# Reading a minibinder interface on an Hpt domain

The starting design is a 79-residue minibinder that lays its third helix against a largely helical surface of an Hpt domain-containing protein from Nisaea. All structures and binding effects here come from computation, not experiment.

Target sequence: MSPAVLRRLEAVVNESRERFVVDLAGRLRTLRAAVQELIDGNMEQRDLLSLVFDESLQIKGMGGTIGYNVLSLIATTLNDFVTGRTKIGRIQFEILQLHIDAMYVVIADRITDNGGILEDQVLSGLRTAVRKFG

Starting binder: PDFDAMDEDELEAYVSRLEKRGVGDSDEEALEKIKDRLEKLAEEAGESDEPGSKTAYLRALAIIIRIALLMIEVARMNA

This is the structural model for those sequences.
């Protein structure tokens, strides 16, 4: 493969990854807005949980596609947590918000980070919370 | 400890020590203060122009604290 072709392929891959990051950020803003609508009394729990299920599934797939493993794992845990639920209590709502906030932090940190001890601790803590209180 | 005098590395080290020995009810007040300090530092750092800023790092650490506080709250409910 010629050096010129390789440079062009690398540019396409980088541009595609940036489009995924922008899309992911948009999805997370949508989730945050929906959480606020629920708090404001403008959304039912069923509709929020359905939206979270749909969006976490998309984020799981997109994160895996671009190799952002921590993001994909957080989304997987959130998707499993909300699967089949039509209502949740206050503790479960906090767990849900923690997942959304954690994903947003991973995106804001540009997810190209190789994943440090801190990101592993966040993931481990979320999984523990779901296991114990979910 | 004076958490307002600690930088982010000192705060992380303190939290790591708590996690290793086991977080209990007596740590709740300290964790709340550490969380508040981290969120304030993240807000101040958000005025920085540097890419890959410490803002995300500080917020990630604050999320770990929020999880620890949740664990304490639920443990109290189950006691």
């Amino acid at each position: 493969m010629s050096p010129a072709v390789l440079r062009r392929l690398e540019a396409v891959v980088n541009e595609s990854r940036e489009r995924f990051v922008v899309d992911l950020a948009g999805r997370l803003r949508t989730l945050r807005a929906a959480v606020q609508e629920l708090i404001d009394g403008n959304m039912e729990q069923r509709d929020l949980l359905s939206l979270v299920f749909d969006e976490s599934l998309q984020i799981k797939g997109m994160g895996g596609t671009i190799g952002y493993n921590v993001l994909s794992l957080i989304a997987t845990t959130l998707n499993d947590f909300v699967t089949g639920r039509t209502k949740i209590g206050r503790i479960q709502f906090e767990i849900l918000q923690l997942h959304i906030d954690a994903m947003y932090v991973v995106i804001a940190d540009r997810i190209t980070d190789n994943g440090g001890i801190l990101e592993d601790q966040v993931l481990s803590g979320l999984r523990t919370a779901v296991r114990k209180f979910g | 400890p004076d958490f307002d005098a600690m930088d982010e590395d000192e705060l992380e080290a303190y939290v790591s020590r708590l996690e290793k020995r086991g977080v209990g009810d007596s740590d709740e007040e300290a964790l709340e203060k550490i969380k508040d300090r981290l969120e304030k530092l993240a807000e101040e750092a958000g005025e920085s122009d540097e890419p890959g800023s410490k803002t995300a790092y500080l917020r990630a650490l604050a999320i770990i604290i929020r999880i620890a506080l949740l664990m304490i709250e639920v443990a109290r409910m189950n006691a």

Binder residues are numbered up to 79, and every residue mentioned from 90 upward belongs to the target. Along helix 3, A56 meets D109, while Y57 and A60 rest against L118. I63, I64 and I67 cover a mostly nonpolar stretch including L98, V122 and L126. Farther along, L70, M71 and V74 gather around F133. Two salt-bridging residues flank this stripe: R66 pairs with E94 and D101, and E73 with R90.

Each candidate carries mutations in the binder and is compared with its parent, the best design so far.

## 1. L70S

Problem: L70 contacts the target's I91 and F133. Is predicted binding preserved, improved or reduced following L70S?

Solution: Greatly reduced. No reliable bound arrangement emerges. Serine is short and polar, so it probably leaves these nonpolar side chains uncovered.

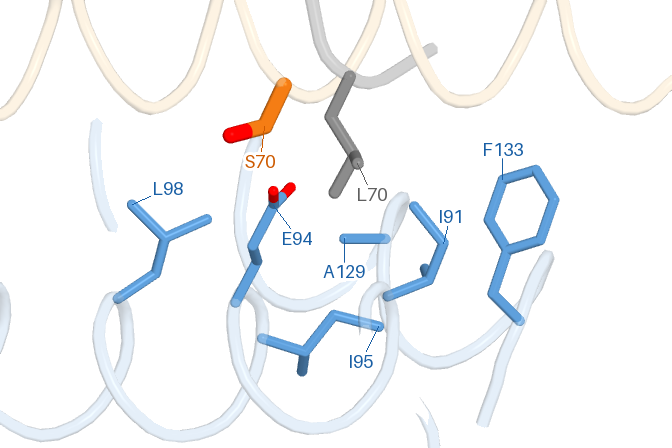
L70S near the target's I91 and F133, with the old side chain gray, the new one orange and target residues blue. These views use one predicted model apiece and draw its polar contacts as dashes; only those that persist from model to model count as bonds in the text.

## 2. E19Y + L61G + E73W

Problem: E19, on helix 1, grazes Q121, L61 grazes L118, and E73 pairs with R90. How would you characterise the impact of E19Y + L61G + E73W on the bound state?

Solution: It is predicted to be strongly destabilised, and the binder cannot be placed with confidence. Tryptophan cannot form the salt bridge and glycine tends to loosen helices, but no single mutation can be blamed.

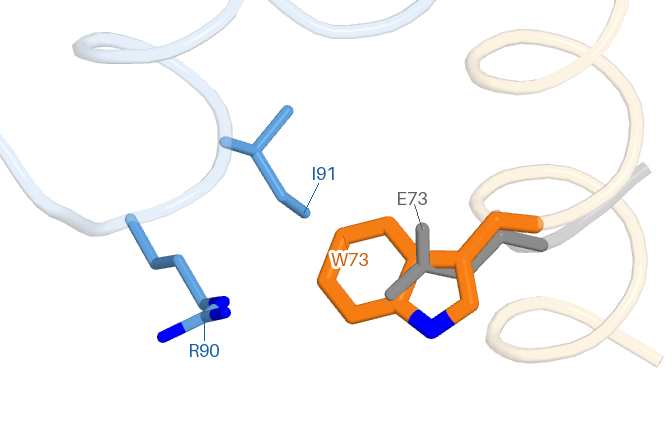
E73W beside the target's R90 and I91.

## 3. E19V + A56I + R66Y

Problem: E19 lies at the fringe by Q121, A56 touches D109, and R66 bridges E94 and D101 while leaning on L98. Identify the impact of E19V + A56I + R66Y on binding strength.

Solution: Predicted strength decreases sharply, with no dependable pose. Losing the positive charge between two target acids is one plausible cause, and crowding at position 56 is another.

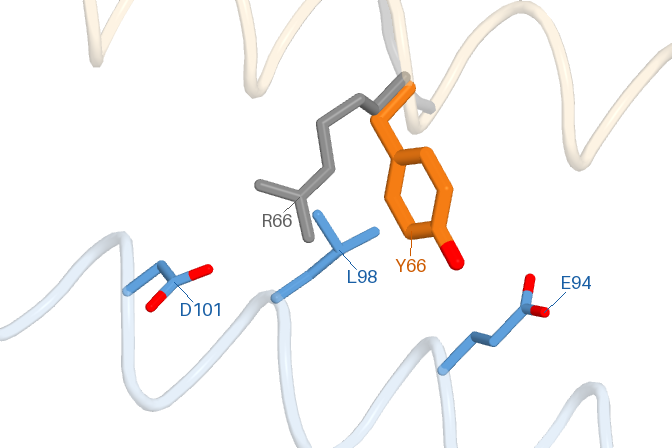
R66Y with the target's E94, L98 and D101.

## 4. E19H + R66L

Problem: Assume E19H + R66L were introduced, replacing the glutamate near Q121 and the arginine spanning E94, L98 and D101. Is binding predicted to drop?

Solution: Yes, it is predicted to drop, and the placement becomes uncertain. Leucine could suit L98 but offers the acids no counter-charge. E19H may also contribute.

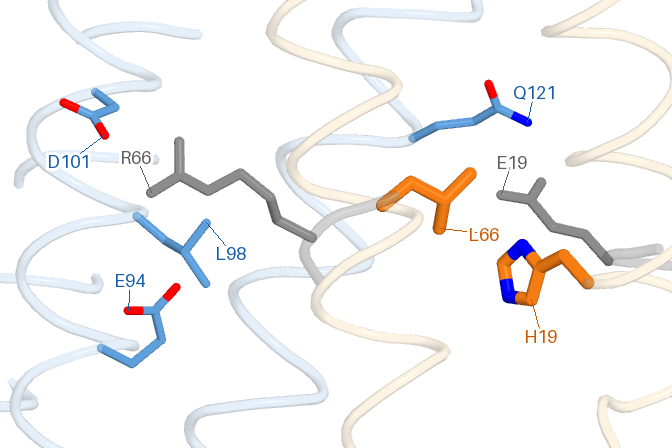
R66L and E19H, laid onto the parent's pose, with the target's E94, L98, D101 and Q121.

## 5. L61I + I64F + E73M

Problem: L61 brushes L118, I64 sits against L118, Q121 and V122, and E73 pairs with R90. Does the L61I + I64F + E73M variant gain or lose affinity?

Solution: It loses predicted affinity and has no well-defined binding mode. Phenylalanine may be too bulky at 64, and methionine gives up the charge pair. These effects cannot be separated.

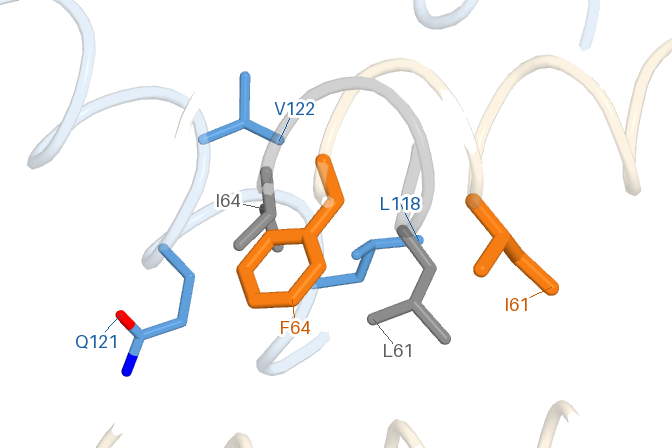
I64F and L61I by the target's L118, Q121 and V122.

## 6. A56F + I63L

Problem: A56 touches D109, and I63 contacts D101, A102 and V122. Is the interaction likely to be reinforced by A56F + I63L?

Solution: No, it is predicted to be undermined, leaving the pose in doubt. Both mutations stay nonpolar, which points to shape: the ring may not fit beside D109, or leucine's branching may suit position 63 less well.

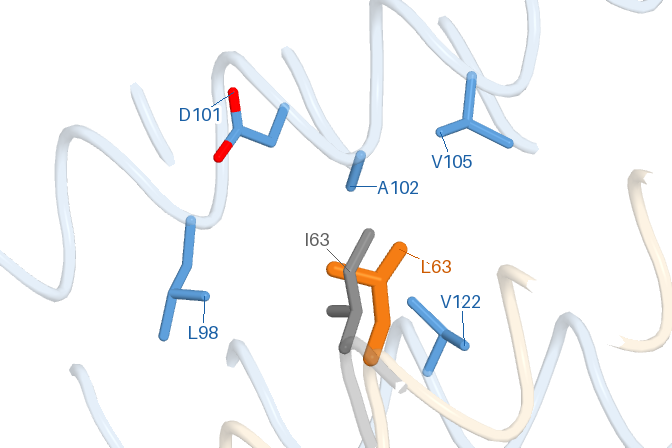
I63L among the target's D101, A102, V105 and V122.

## 7. A56E + R66H

Problem: A56 lies against D109, while R66 reaches E94, L98 and D101. Is predicted binding preserved, improved or reduced following A56E + R66H?

Solution: Much reduced, with no trustworthy docking. Glutamate brings negative charge toward D109, and histidine is shorter than arginine and mostly neutral. Either could be costly on this acidic edge.

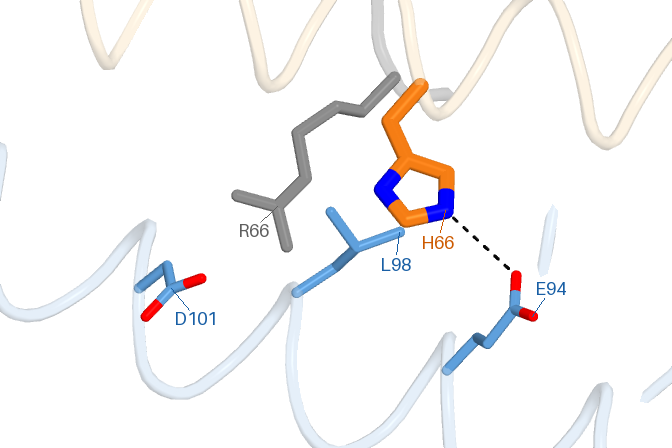
R66H facing the target's E94, L98 and D101.

## 8. I64Q

Problem: I64 contacts L118, Q121 and V122. How would you characterise the impact of I64Q on the bound state?

Solution: The modelled bound state is about as stable as before. Q64 keeps L118 and hydrogen-bonds to Q121, but no longer meets V122, and L70 loses F133. The polar bond may offset the lost packing. The parent stays.

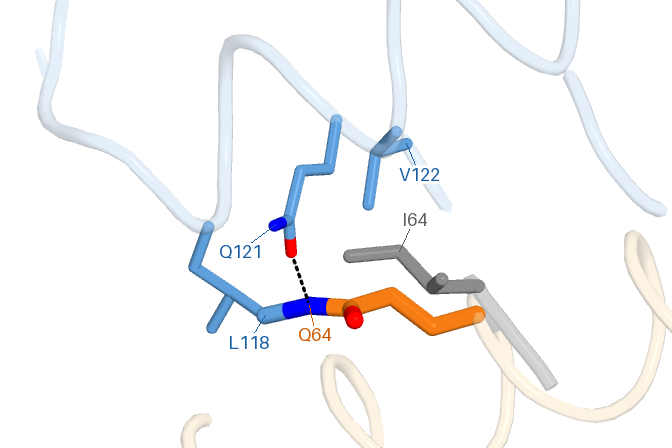
I64Q with the target's L118, Q121 and V122.

## 9. L70Y

Problem: L70 rests against I91 and F133. Identify the impact of L70Y on binding strength.

Solution: Predicted strength falls steeply, and no convincing complex forms. With both small serine and large tyrosine faring badly, the site appears to prefer a medium-sized nonpolar side chain.

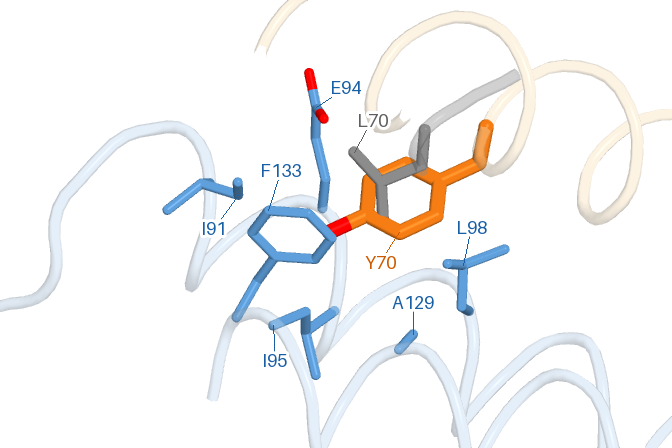
L70Y near the target's I91, L98 and F133.

## 10. L61F

Problem: L61 makes only glancing contact with L118. Assume L61F were introduced. Is binding predicted to drop?

Solution: No, it is predicted to stay roughly level. F61 finds no lasting partner, suggesting a peripheral position. Elsewhere, R59 gains V105 and M77 gains I91, while L70 loses F133. The mutation is not kept.

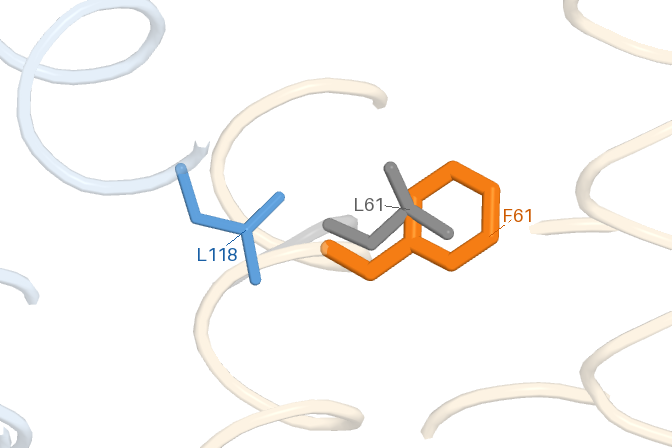
L61F and the target's L118.

## 11. L61I + V74L

Problem: L61 skims L118, and V74 touches I91 and F133. Does the L61I + V74L variant gain or lose affinity?

Solution: Neither; predicted affinity is essentially unchanged. I61 makes no consistent contact. L74 keeps F133 and trades I91 for K132, while M71 loses F133. Contacts seem to be redistributed without net benefit, and the parent remains.

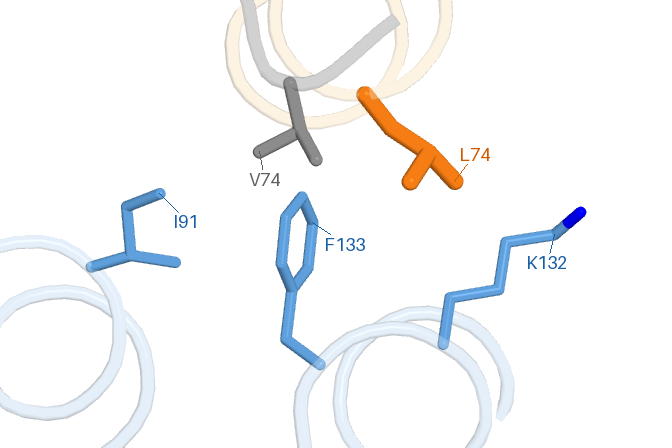
V74L beside the target's I91, K132 and F133.

## 12. R59Q

Problem: R59 only just reaches V105. Is the interaction likely to be reinforced by R59Q?

Solution: Yes, it is predicted to be reinforced. Q59 settles against V105, and L70 gains contact with I95. A shorter, uncharged side chain may sit more comfortably by the nonpolar valine. This candidate becomes the parent.

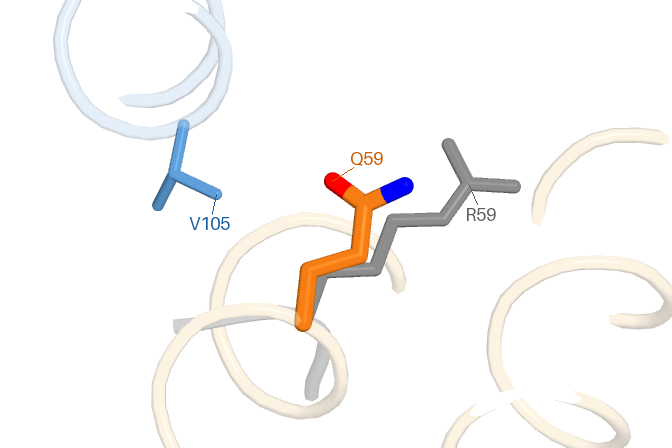
R59Q next to the target's V105.

## 13. Y57H

Problem: Y57 leans on L118. Is predicted binding preserved, improved or reduced following Y57H?

Solution: Preserved. H57 still meets L118 and L61 joins it, although Q59 loses V105. A smaller ring seems adequate here but brings no clear advantage, so tyrosine stays.

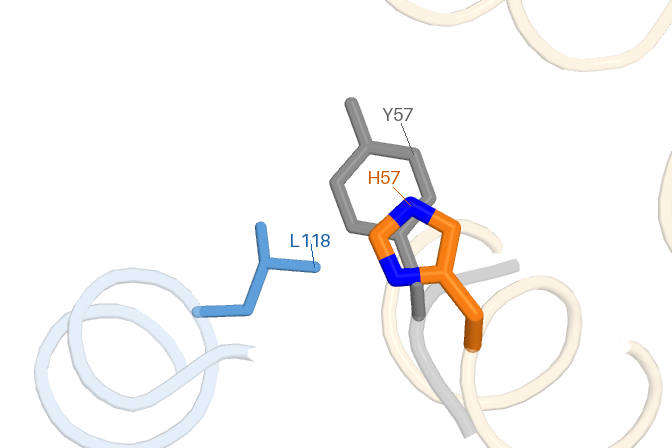
Y57H against the target's L118.

## 14. E12H + A60L + M71F

Problem: E12, on helix 1, has no regular target partner. A60 touches L118, and M71 contacts T128, A129 and F133. How would you characterise the impact of E12H + A60L + M71F on the bound state?

Solution: It is predicted to be strongly stabilised. H12 contacts L118 and hydrogen-bonds to Q121. L60 reaches V105, E119 and V122 as well as L118, apparently filling space that alanine leaves empty. F71 keeps methionine's partners, bringing an aromatic ring to F133, and M77 gains I91. The credit cannot be divided, and all three mutations enter the new parent.

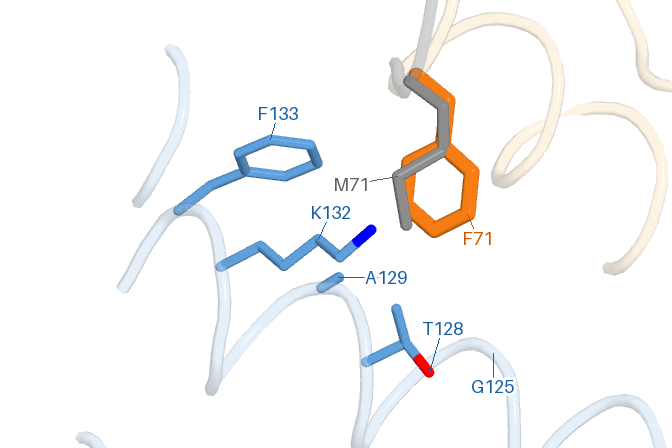
M71F with the target's T128, A129 and F133.

## 15. L70R

Problem: In this parent, L70 touches I91 and E94. Identify the impact of L70R on binding strength.

Solution: Predicted strength decreases. R70 forms a salt bridge with E94, and G52 and S53 gain hydrogen bonds to D109, but both position 70 and M77 lose I91. The new polar contacts apparently fail to repay the lost nonpolar cover.

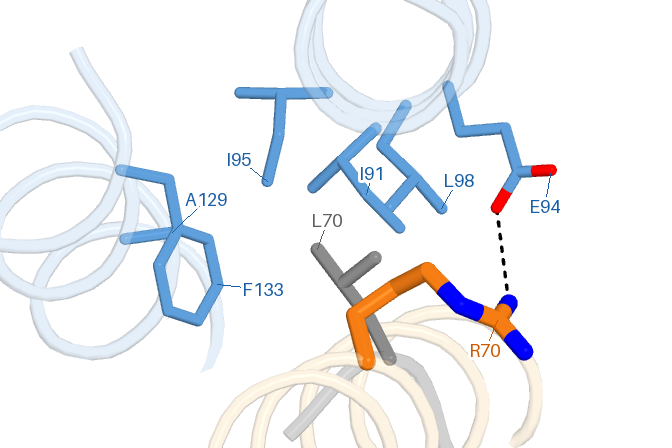
L70R near the target's I91, E94 and F133.

## 16. A56L + R66L

Problem: A56 meets D109, and R66 here contacts L98 and pairs with D101. Assume A56L + R66L were introduced. Is binding predicted to drop?

Solution: Yes, it is predicted to drop heavily. The binder adopts a different pose in which neither leucine holds a target contact. Added bulk at 56, lost charge at 66, or both may dislodge it.

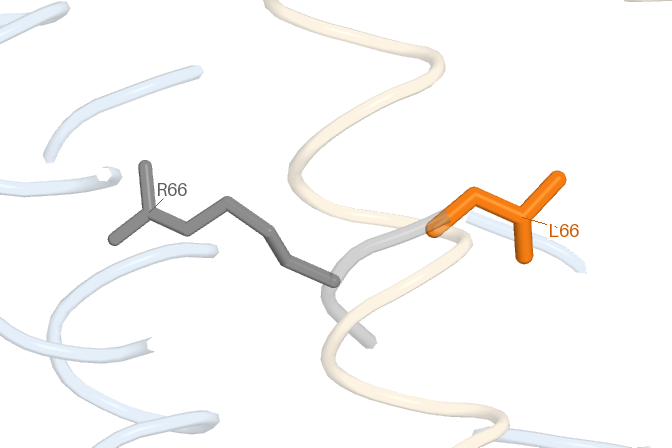
R66L, with the parent laid onto the new pose and no target residue close enough to draw.

## 17. H12N + I67Y + L70I

Problem: H12 engages L118 and Q121, I67 contacts L98, G125 and L126, and L70 touches I91 and E94. Does the H12N + I67Y + L70I variant gain or lose affinity?

Solution: It loses a great deal of predicted affinity, and the pose shifts. N12 disengages, Y67 meets G125 and A129, and I70 meets E94 and L98. F71 loses T128 and A129, and S53 loses its backbone hydrogen bond to D109. Tyrosine may wedge the helices apart, though the other mutations could share responsibility.

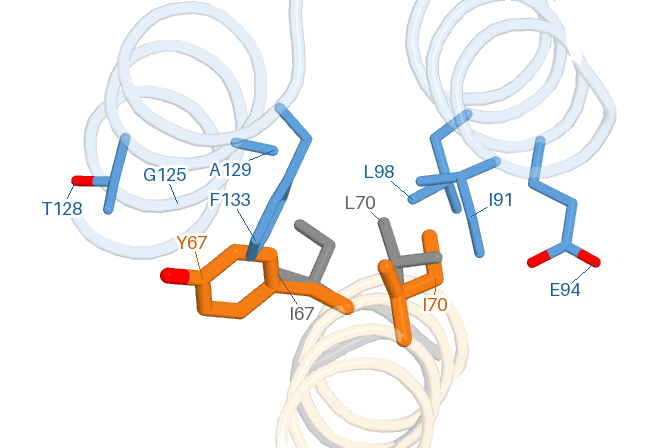
L70I and I67Y with the target's E94, L98, G125 and A129.

## 18. K20R + I67L

Problem: K20, on helix 1, makes no sustained target contact, while I67 sits against L98, G125 and L126. Is the interaction likely to be reinforced by K20R + I67L?

Solution: No, it is predicted to be left much as it is. R20 remains unengaged, and L67 keeps the same partners, probably because it matches isoleucine in size and character. Neither mutation is carried forward.

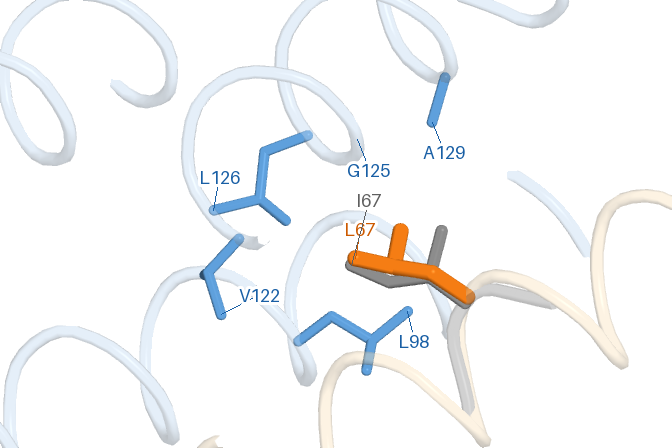
I67L among the target's L98, G125 and L126.

## 19. E19L + I64V

Problem: E19 now hydrogen-bonds to Q121, and I64 contacts L118, Q121 and V122. Is predicted binding preserved, improved or reduced following E19L + I64V?

Solution: Improved. L19 only brushes Q121, which gains a hydrogen bond from S16. V64 keeps Q121 and V122, L61 picks up L118, and F71 gains G125. The smaller valine may let the helix seat more snugly, although its effect is not isolated. Both mutations are kept.

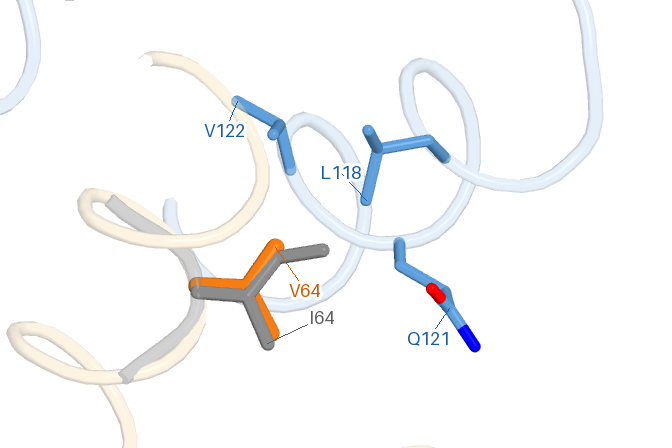
I64V by the target's L118, Q121 and V122.

## What this target wants

The best design is candidate 19, carrying E12H + E19L + R59Q + A60L + I64V + M71F. It is predicted to bind far better than the start, with a confidently modelled interface.

Final binder: PDFDAMDEDELHAYVSRLLKRGVGDSDEEALEKIKDRLEKLAEEAGESDEPGSKTAYLQLLAIVIRIALLFIEVARMNA

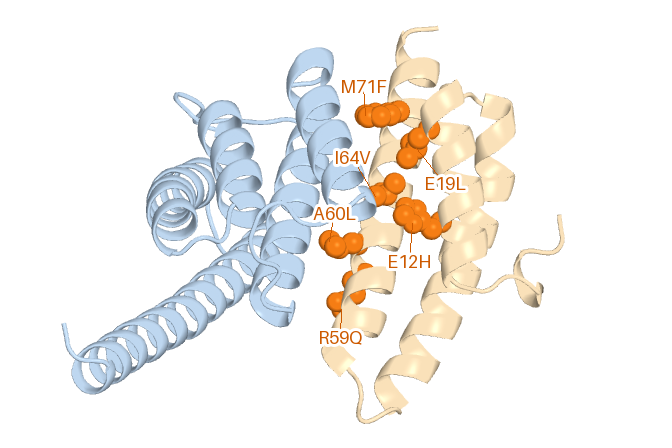
The final complex, with the target pale blue, the binder pale orange and side chains that differ from the start as orange spheres.

The predictions favor a well-fitted nonpolar stripe on helix 3: L60, I63 and V64 around the target's V122, isoleucine or leucine at 67 against L98 and L126, and F71 and V74 around F133. Position 70 prefers leucine beside I91, since serine, tyrosine and arginine each do worse alone.

At the edges, they favor uncharged Q59 by V105, with H12 and S16 hydrogen-bonding to Q121. They also support keeping R66 for E94 and D101, E73 for R90, and small A56 by D109. Every replacement at those three positions accompanies a predicted loss, though always alongside other mutations.

Positions 57 and 61 are more forgiving, and 64 accepts glutamine. The modelled losses warn against giving up the original salt bridges, trading nonpolar cover at 70 for charge and, more tentatively, putting aromatic rings at 56, 64 or 67.